The target was a TfoX/Sxy family protein from an unclassified Brevundimonas, possibly a single domain of it.

Target sequence: MIFALLDDGVVWLKGDDALGEAFVAAGSRPFTFPTKDGRTMSMSYWTLPETALDDPEEAVAWARRSLEVAVKKASGKKPRPVT

Starting minibinder sequence: SNYLSADPRVARQPGANFSRRERRQFLRFARRLRRRIPGSALAARRRGRLRILTLRLASGRRVPVVSALGLPDADELEDVYAALAARHQ

In silico complex, binder last:
Amino acid sequence: MIFALLDDGVVWLKGDDALGEAFVAAGSRPFTFPTKDGRTMSMSYWTLPETALDDPEEAVAWARRSLEVAVKKASGKKPRPVT
Amino acid sequence: SNYLSADPRVARQPGANFSRRERRQFLRFARRLRRRIPGSALAARRRGRLRILTLRLASGRRVPVVSALGLPDADELEDVYAALAARHQ
Repeated sequence: MIFALLDDGVVWLKGDDALGEAFVAAGSRPFTFPTKDGRTMSMSYWTLPETALDDPEEAVAWARRSLEVAVKKASGKKPRPVT
Repeated sequence: SNYLSADPRVARQPGANFSRRERRQFLRFARRLRRRIPGSALAARRRGRLRILTLRLASGRRVPVVSALGLPDADELEDVYAALAARHQ
């Protein structure tokens, strides 16, 4: 599962609904891109908060939360057997 | 070595420290990506339990992505690639 990417010198971290709210509260912006029909879409990735750029412990804490989101999504992808 | 490459502009790197299954999966991804997006390339590096994949867009831009629990699914990688390609068109 992908949980981080480096684009334009910016670290982007995977989120979900709850983690995305925490990213927004910290001043992060979502990853957006245009579609063929001119609409703007987003991918569930957010910029590493600027406060974390000078604080390695904070940066690791954000990355661990994103890793947990990615691991949770991987676990939920497979259907459980029905008895 | 902890490095795999299928970039036709760079000498092929065998990735000896990857499992045989991971090497096959990586080559499948690289082939699919090149077929769908001419000029694209893929490399992978192993770092502990993480995999760092470098996506090369048709423009030549290189984007590292970090994956947990081995290599990502092909659909996940292609979705991320498509979003990056659209953002940088």

All structures and outcomes here were predicted by computer, and none was tested experimentally.

## Design 1: E76R and R87Y

Together, E76R and R87Y in the binder's second helix greatly reduced predicted binding. E76 had formed a salt bridge with target K14 and a hydrogen bond to the I2 backbone, whereas arginine only grazed M1. Y87 lay against target F31 and F33 but lacked R87's salt bridge to D7, packing on W12 and hydrogen bond to the T32 backbone. A positive charge near K14 may have been unfavorable, but the edits' effects could not be separated.

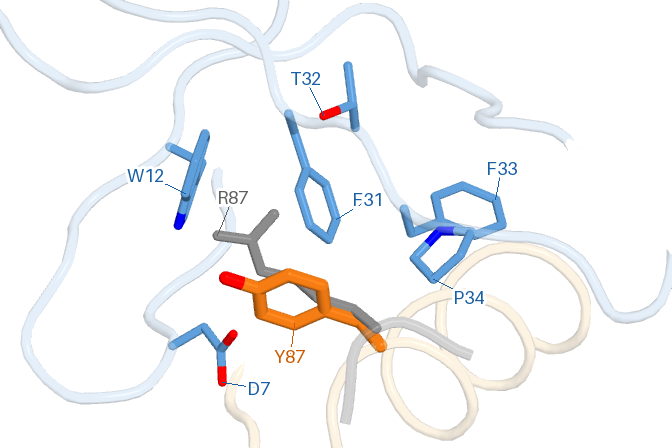
R87Y near target D7, W12 and F31 to P34, with the old side chain gray, the new one orange and target residues blue. The close-ups each come from a single predicted structure, whose polar contacts are dashed; the text follows the consensus of the predictions, so the two can differ.

## Design 2: R61K

R61K, on the binder's fourth strand, left predicted binding essentially unchanged. Lysine preserved the positive charge and the salt bridge to target D8, and added one to D7 without evident benefit. The starting sequence remained the working design.

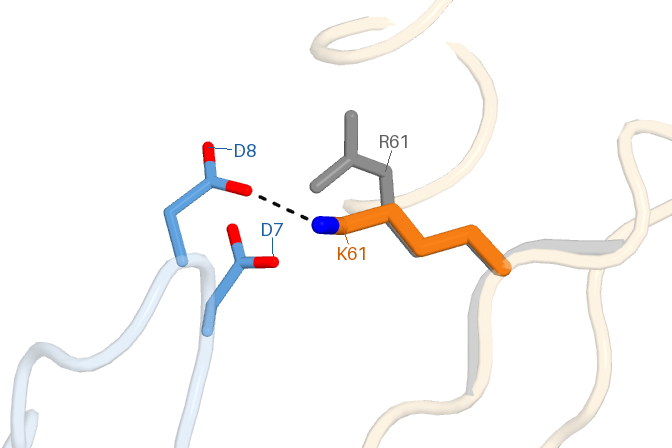
R61K beside target D7 and D8.

## Design 3: R61Y

Predicted binding was also about the same with R61Y, which was not kept. Tyrosine replaced the salt bridge with hydrogen bonds to target D7 and the D8 backbone, suggesting that a neutral polar group could serve this acidic patch too.

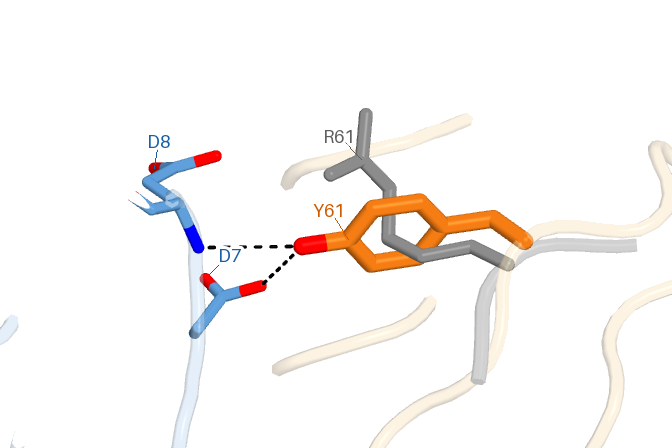
R61Y with target D7 and D8.

## Design 4: L69R and L84M

L69R and L84M improved predicted binding, and this pair became the working design. In the loop after the binder's fourth strand, R69 kept leucine's contact with target V71 and also reached M1. In the second helix, M84 added target L5 to the existing contacts with D7 and F31. Binder L77 and V80 gained packing on I2 and L5 respectively, although E76 lost its hydrogen bond to I2. The longer, flexible side chains may have covered the target's nonpolar surface better, but neither edit could be credited alone.

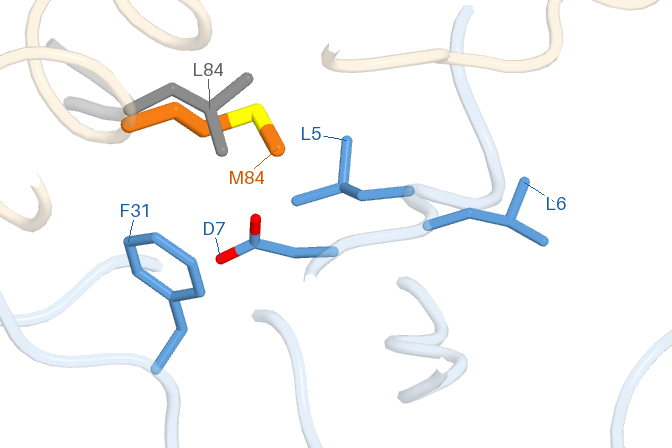
L84M among target L5, L6, D7 and F31.

## Design 5: H88N

With H88N, near the end of the binder's second helix, predicted binding was reduced. Asparagine still hydrogen-bonded to target D7 but did not pack against it as histidine had, and binder R87 lost its salt bridge to D7. The ring apparently contributed more than a hydrogen bond.

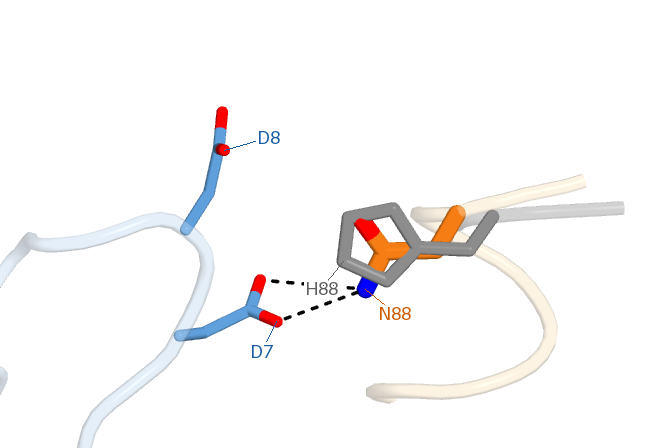
H88N next to target D7 and D8.

## Design 6: S67K and H88R

Combining S67K and H88R sharply reduced predicted binding, and the binder could not be placed reliably on the target. S67, on the fourth strand, had hydrogen-bonded to the target's M1 backbone, while H88 had engaged D7. Long, charged replacements might have disturbed either site, but the uncertain structure could not show which.

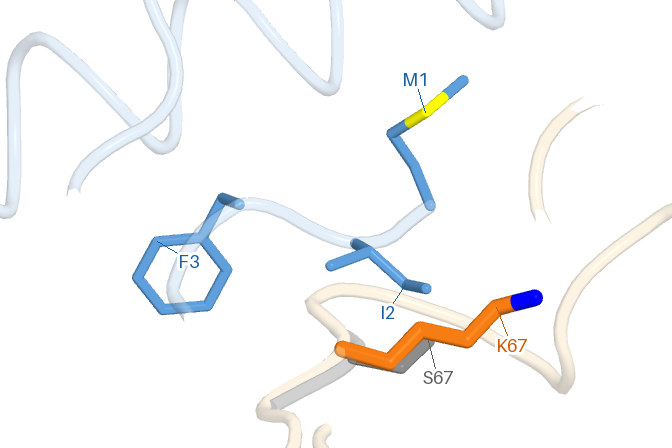
S67K in the vicinity of target M1, I2 and F3.

## Design 7: H88Q

H88Q reduced predicted binding by a large margin. Like asparagine, glutamine retained the hydrogen bond to target D7 without the packing, again suggesting that histidine's shape mattered. The contacts did not explain why glutamine fared worse than asparagine.

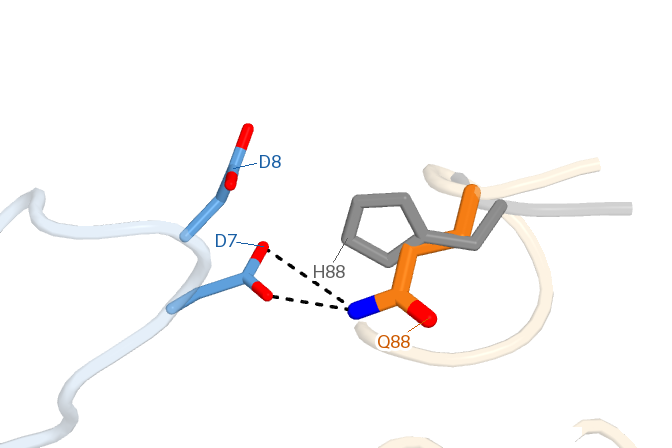
H88Q alongside target D7 and D8.

## Design 8: L77H

Predicted binding was greatly reduced by L77H in the second helix. Histidine still touched target I2, but the binder shifted, and its P72 and E76 lost their packing on that residue. A rigid, polar ring probably fitted this nonpolar cluster less well than leucine.

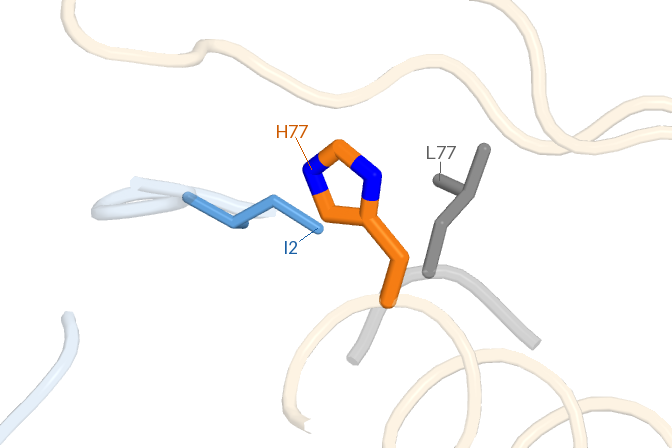
L77H against target I2.

## Design 9: R69Y

The loop edit R69Y reduced predicted binding. Tyrosine contacted target M1 and V71, as arginine had, but the binder moved. Its E76 regained the hydrogen bond to I2, while L77 and V80 lost the packing on I2 and L5 gained in design 4. The ring may have been harder to accommodate than a flexible chain.

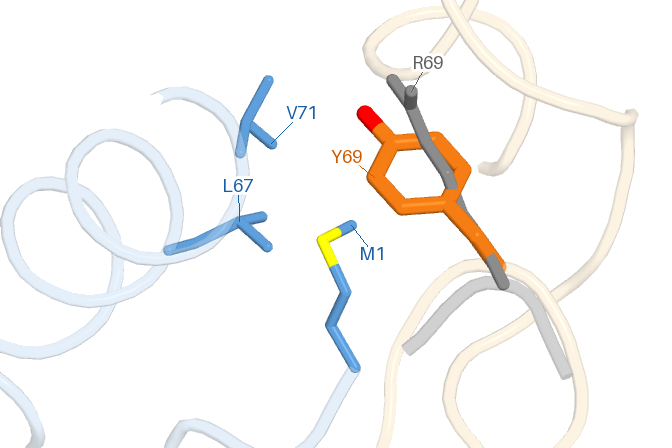
R69Y near target M1, L67 and V71.

## Design 10: V66R

V66R, in the middle of the fourth strand, reduced predicted binding. The backbone hydrogen bonds to target F3 and A4 survived, but arginine packed only on F3, where valine had also covered A4. This surface seemed to prefer a hydrophobic side chain to a charged one.

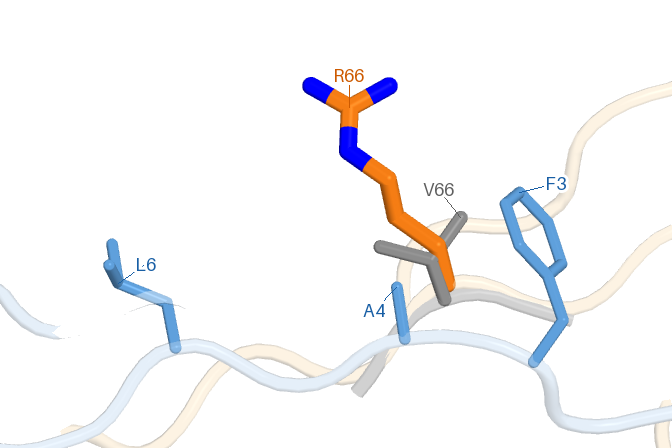
V66R with target F3, A4 and L6.

## Design 11: P64A

Predicted binding improved with P64A, which joined L69R and L84M in the working design. Alanine kept proline's backbone hydrogen bonding and packing with target L6. Nearby, binder V63 gained contact with target D7 while M84 lost it. These small changes did not clearly explain the gain. Proline restricts the backbone and lacks an amide hydrogen, so its removal may have helped the fourth strand pair with the target's strand.

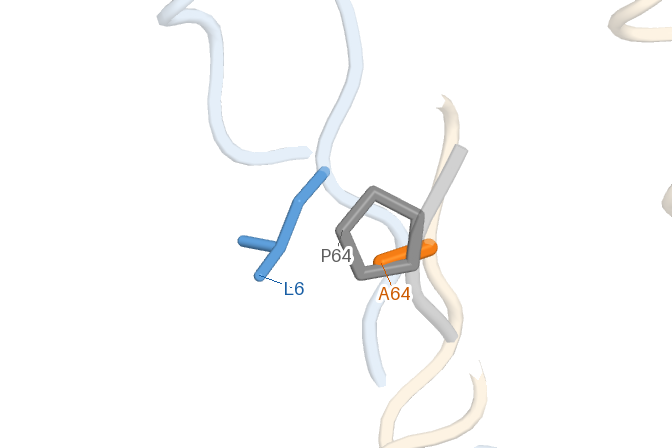
P64A opposite target L6.

## Design 12: A64S

A64S left predicted binding about the same, and alanine stayed. Serine made the same backbone and packing contacts with target L6, consistent with the position favoring a small residue free of proline's constraints.

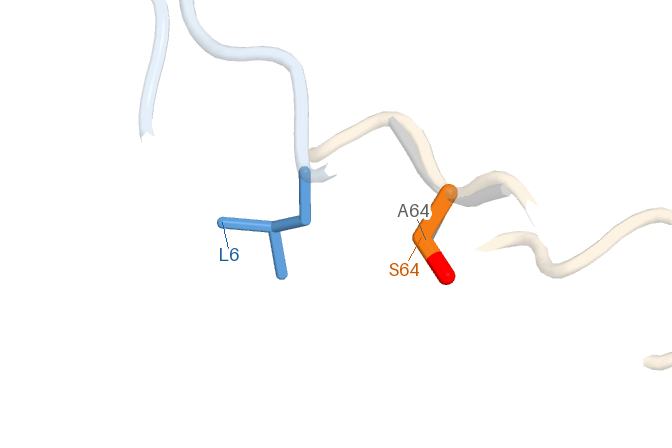
A64S beside target L6.

## Design 13: V63I and R87L

The pair V63I and R87L greatly reduced predicted binding and left the binder's placement uncertain. Binder V63 had rested on target D7, while R87 had bridged to D7, hydrogen-bonded to the T32 backbone and packed on W12 and F31 to F33. Leucine could supply neither polar interaction, a plausible cause, though the bulkier I63 might also have contributed.

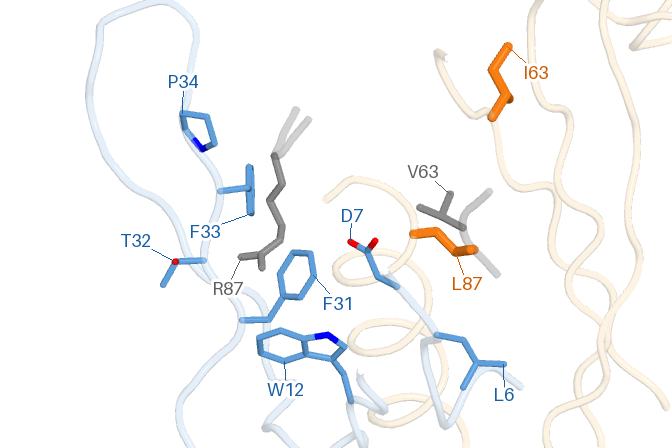
R87L and V63I laid onto the earlier design's pose, near target L6, D7, W12 and F31 to P34.

## Design 14: E76P

E76P caused a large reduction in predicted binding. Glutamate had packed on target I2 and paired with K14, whereas proline made no consistent contact. The binder shifted, and its R69 came away from target M1 and V71. Beyond removing the charge, proline may have distorted the second helix.

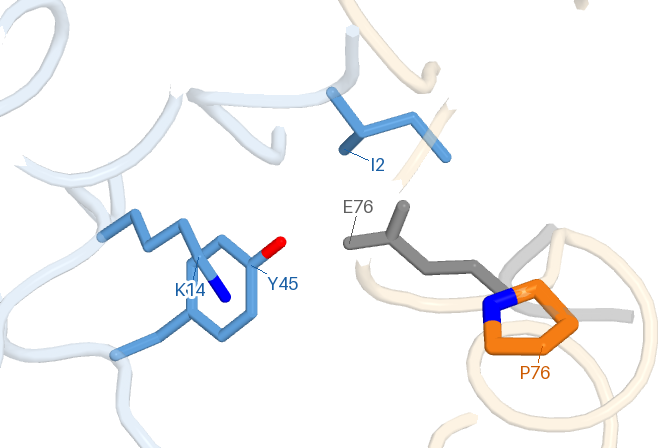
E76P near target I2, K14 and Y45.

## Design 15: E76D and R87K

With E76D and R87K, predicted binding was roughly unchanged, and the pair was not adopted. D76 only brushed target I2, and K87 retained just the F31 packing and the hydrogen bond to the T32 backbone. The salt bridges to target K14 and D7 both disappeared, so neither seemed indispensable. Unlike the earlier edits at these positions, these preserved the charges, which may have mattered more than exact pairing.

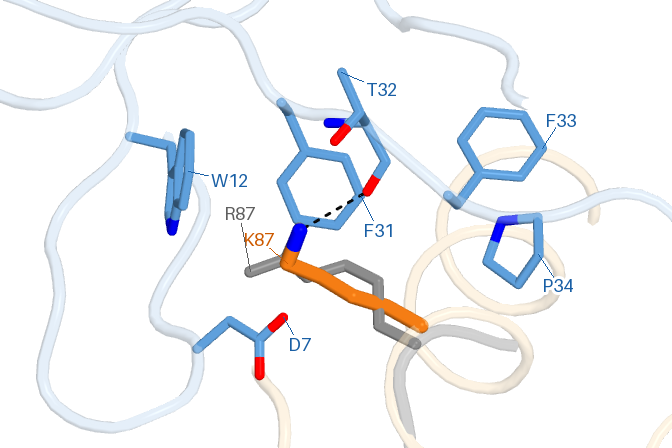
R87K among target D7, W12 and F31 to P34.

## Design 16: V66F and M84A

V66F with M84A made no appreciable difference to predicted binding, and neither was kept. F66 held the backbone hydrogen bonds and packing with target F3 and A4, and also reached L5. A84 gave up methionine's packing on L5 and only skimmed D7 and F31. A gain at one position may have offset a loss at the other, or both edits may have been neutral.

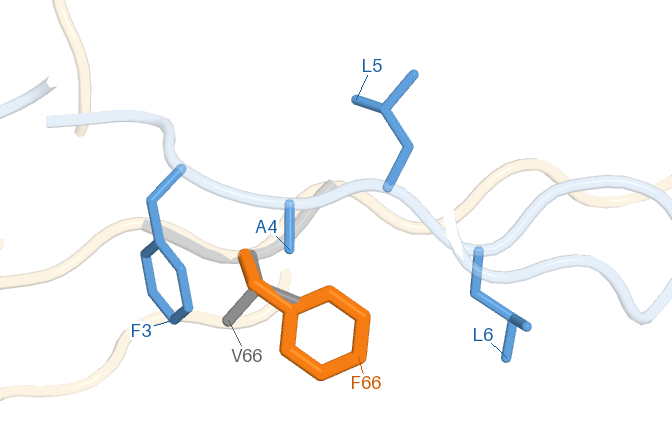
V66F along target F3, A4, L5 and L6.

## Design 17: R61Y and R69Y

Predicted binding was much reduced when R61Y and R69Y were combined. Y61 traded the salt bridge with target D8 for a hydrogen bond to D7, and Y69 touched target M1 and L67 but left V71. Binder L77 again lost I2, and new contacts from binder F18, F26 and F29 did not compensate. The earlier single edits pointed toward R69Y, although it had cost less on its own, in a design that still had P64.

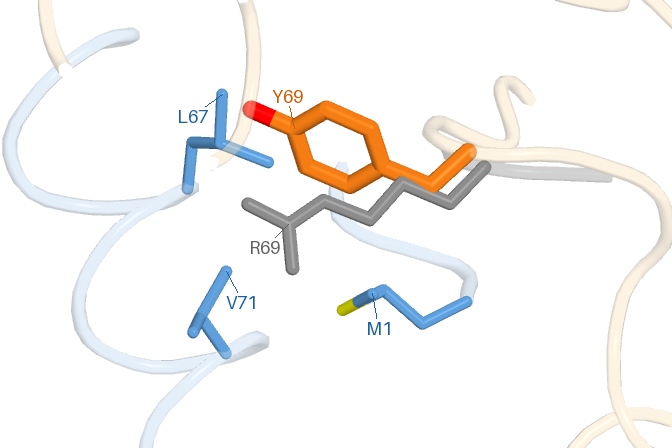
R69Y with target M1, L67 and V71.

## Design 18: A68S

A68S, at the end of the fourth strand, greatly reduced predicted binding. Serine kept the backbone hydrogen bonding to target M1 and the packing on F3, while the second helix lost some contacts and gained others. A hydroxyl may have been poorly suited to lying against F3, but the contacts did not account for so large an effect.

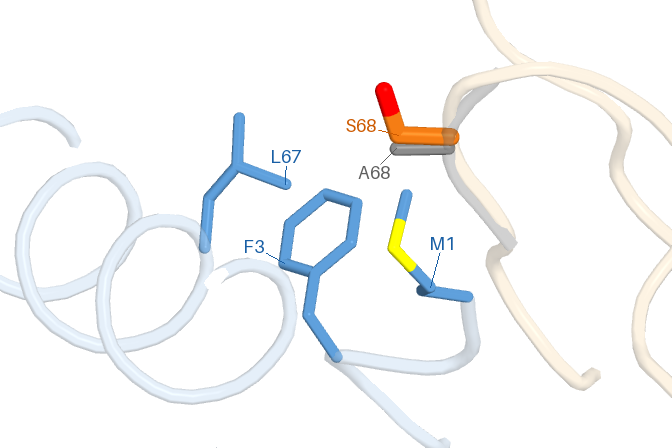
A68S near target M1, F3 and L67.

## Design 19: V80L

V80L, in the second helix, left predicted binding practically unchanged and was not retained. Leucine kept valine's contacts with target L5 and M43 and added I2 and Y45. This largely nonpolar patch apparently had room for either side chain, without rewarding the extra contact.

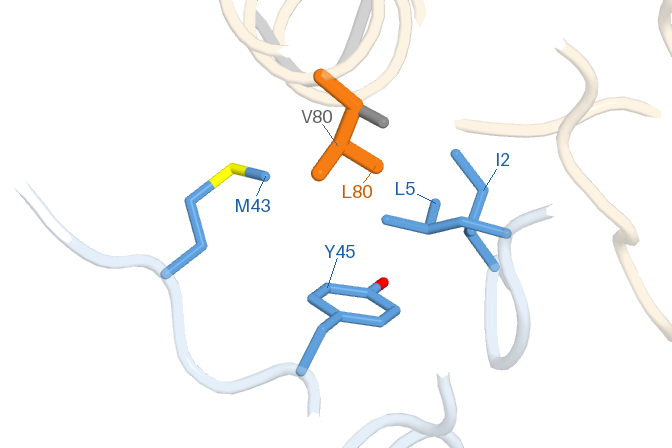
V80L among target I2, L5, M43 and Y45.

## What the predictions favor

The best design overall was design 11, carrying P64A, L69R and L84M, with a confidently modelled interface and greatly improved predicted binding relative to the start.

Final sequence: SNYLSADPRVARQPGANFSRRERRQFLRFARRLRRRIPGSALAARRRGRLRILTLRLASGRRVAVVSARGLPDADELEDVYAAMAARHQ

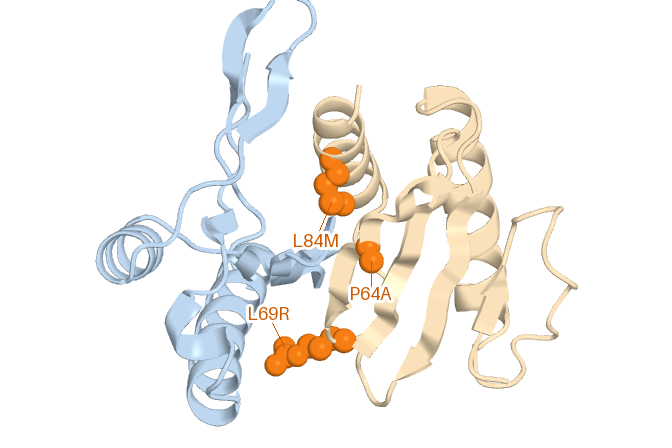
The final complex, with the target pale blue, the binder pale orange and side chains that differ from the start as orange spheres.

The predictions favored a binder strand, positions 64 to 68, paired backbone to backbone with target M1 to L6. It did best with alanine or serine in place of proline at 64, a hydrophobic residue at 66 and alanine at 68. Serine at 67 held the target's M1 backbone, and arginine at 69 covered M1 and V71.

The binder's second helix supplied a nonpolar face for target I2, L5, F31 and M43, with leucine at 77, valine or leucine at 80 and methionine at 84, though alanine at 84 was tolerated alongside F66. Around that face, the predictions favored an acidic residue at 76, a basic one at 87 and histidine at 88 against target D7. Position 61 accepted arginine, lysine or tyrosine as single edits.

The changes to avoid were arginine at 66, serine at 68, tyrosine at 69, proline at 76, histidine at 77 and amide side chains at 88. Lysine at 67, arginine at 76 or 88, isoleucine at 63 and uncharged residues at 87 were also suspect, but appeared only in paired edits.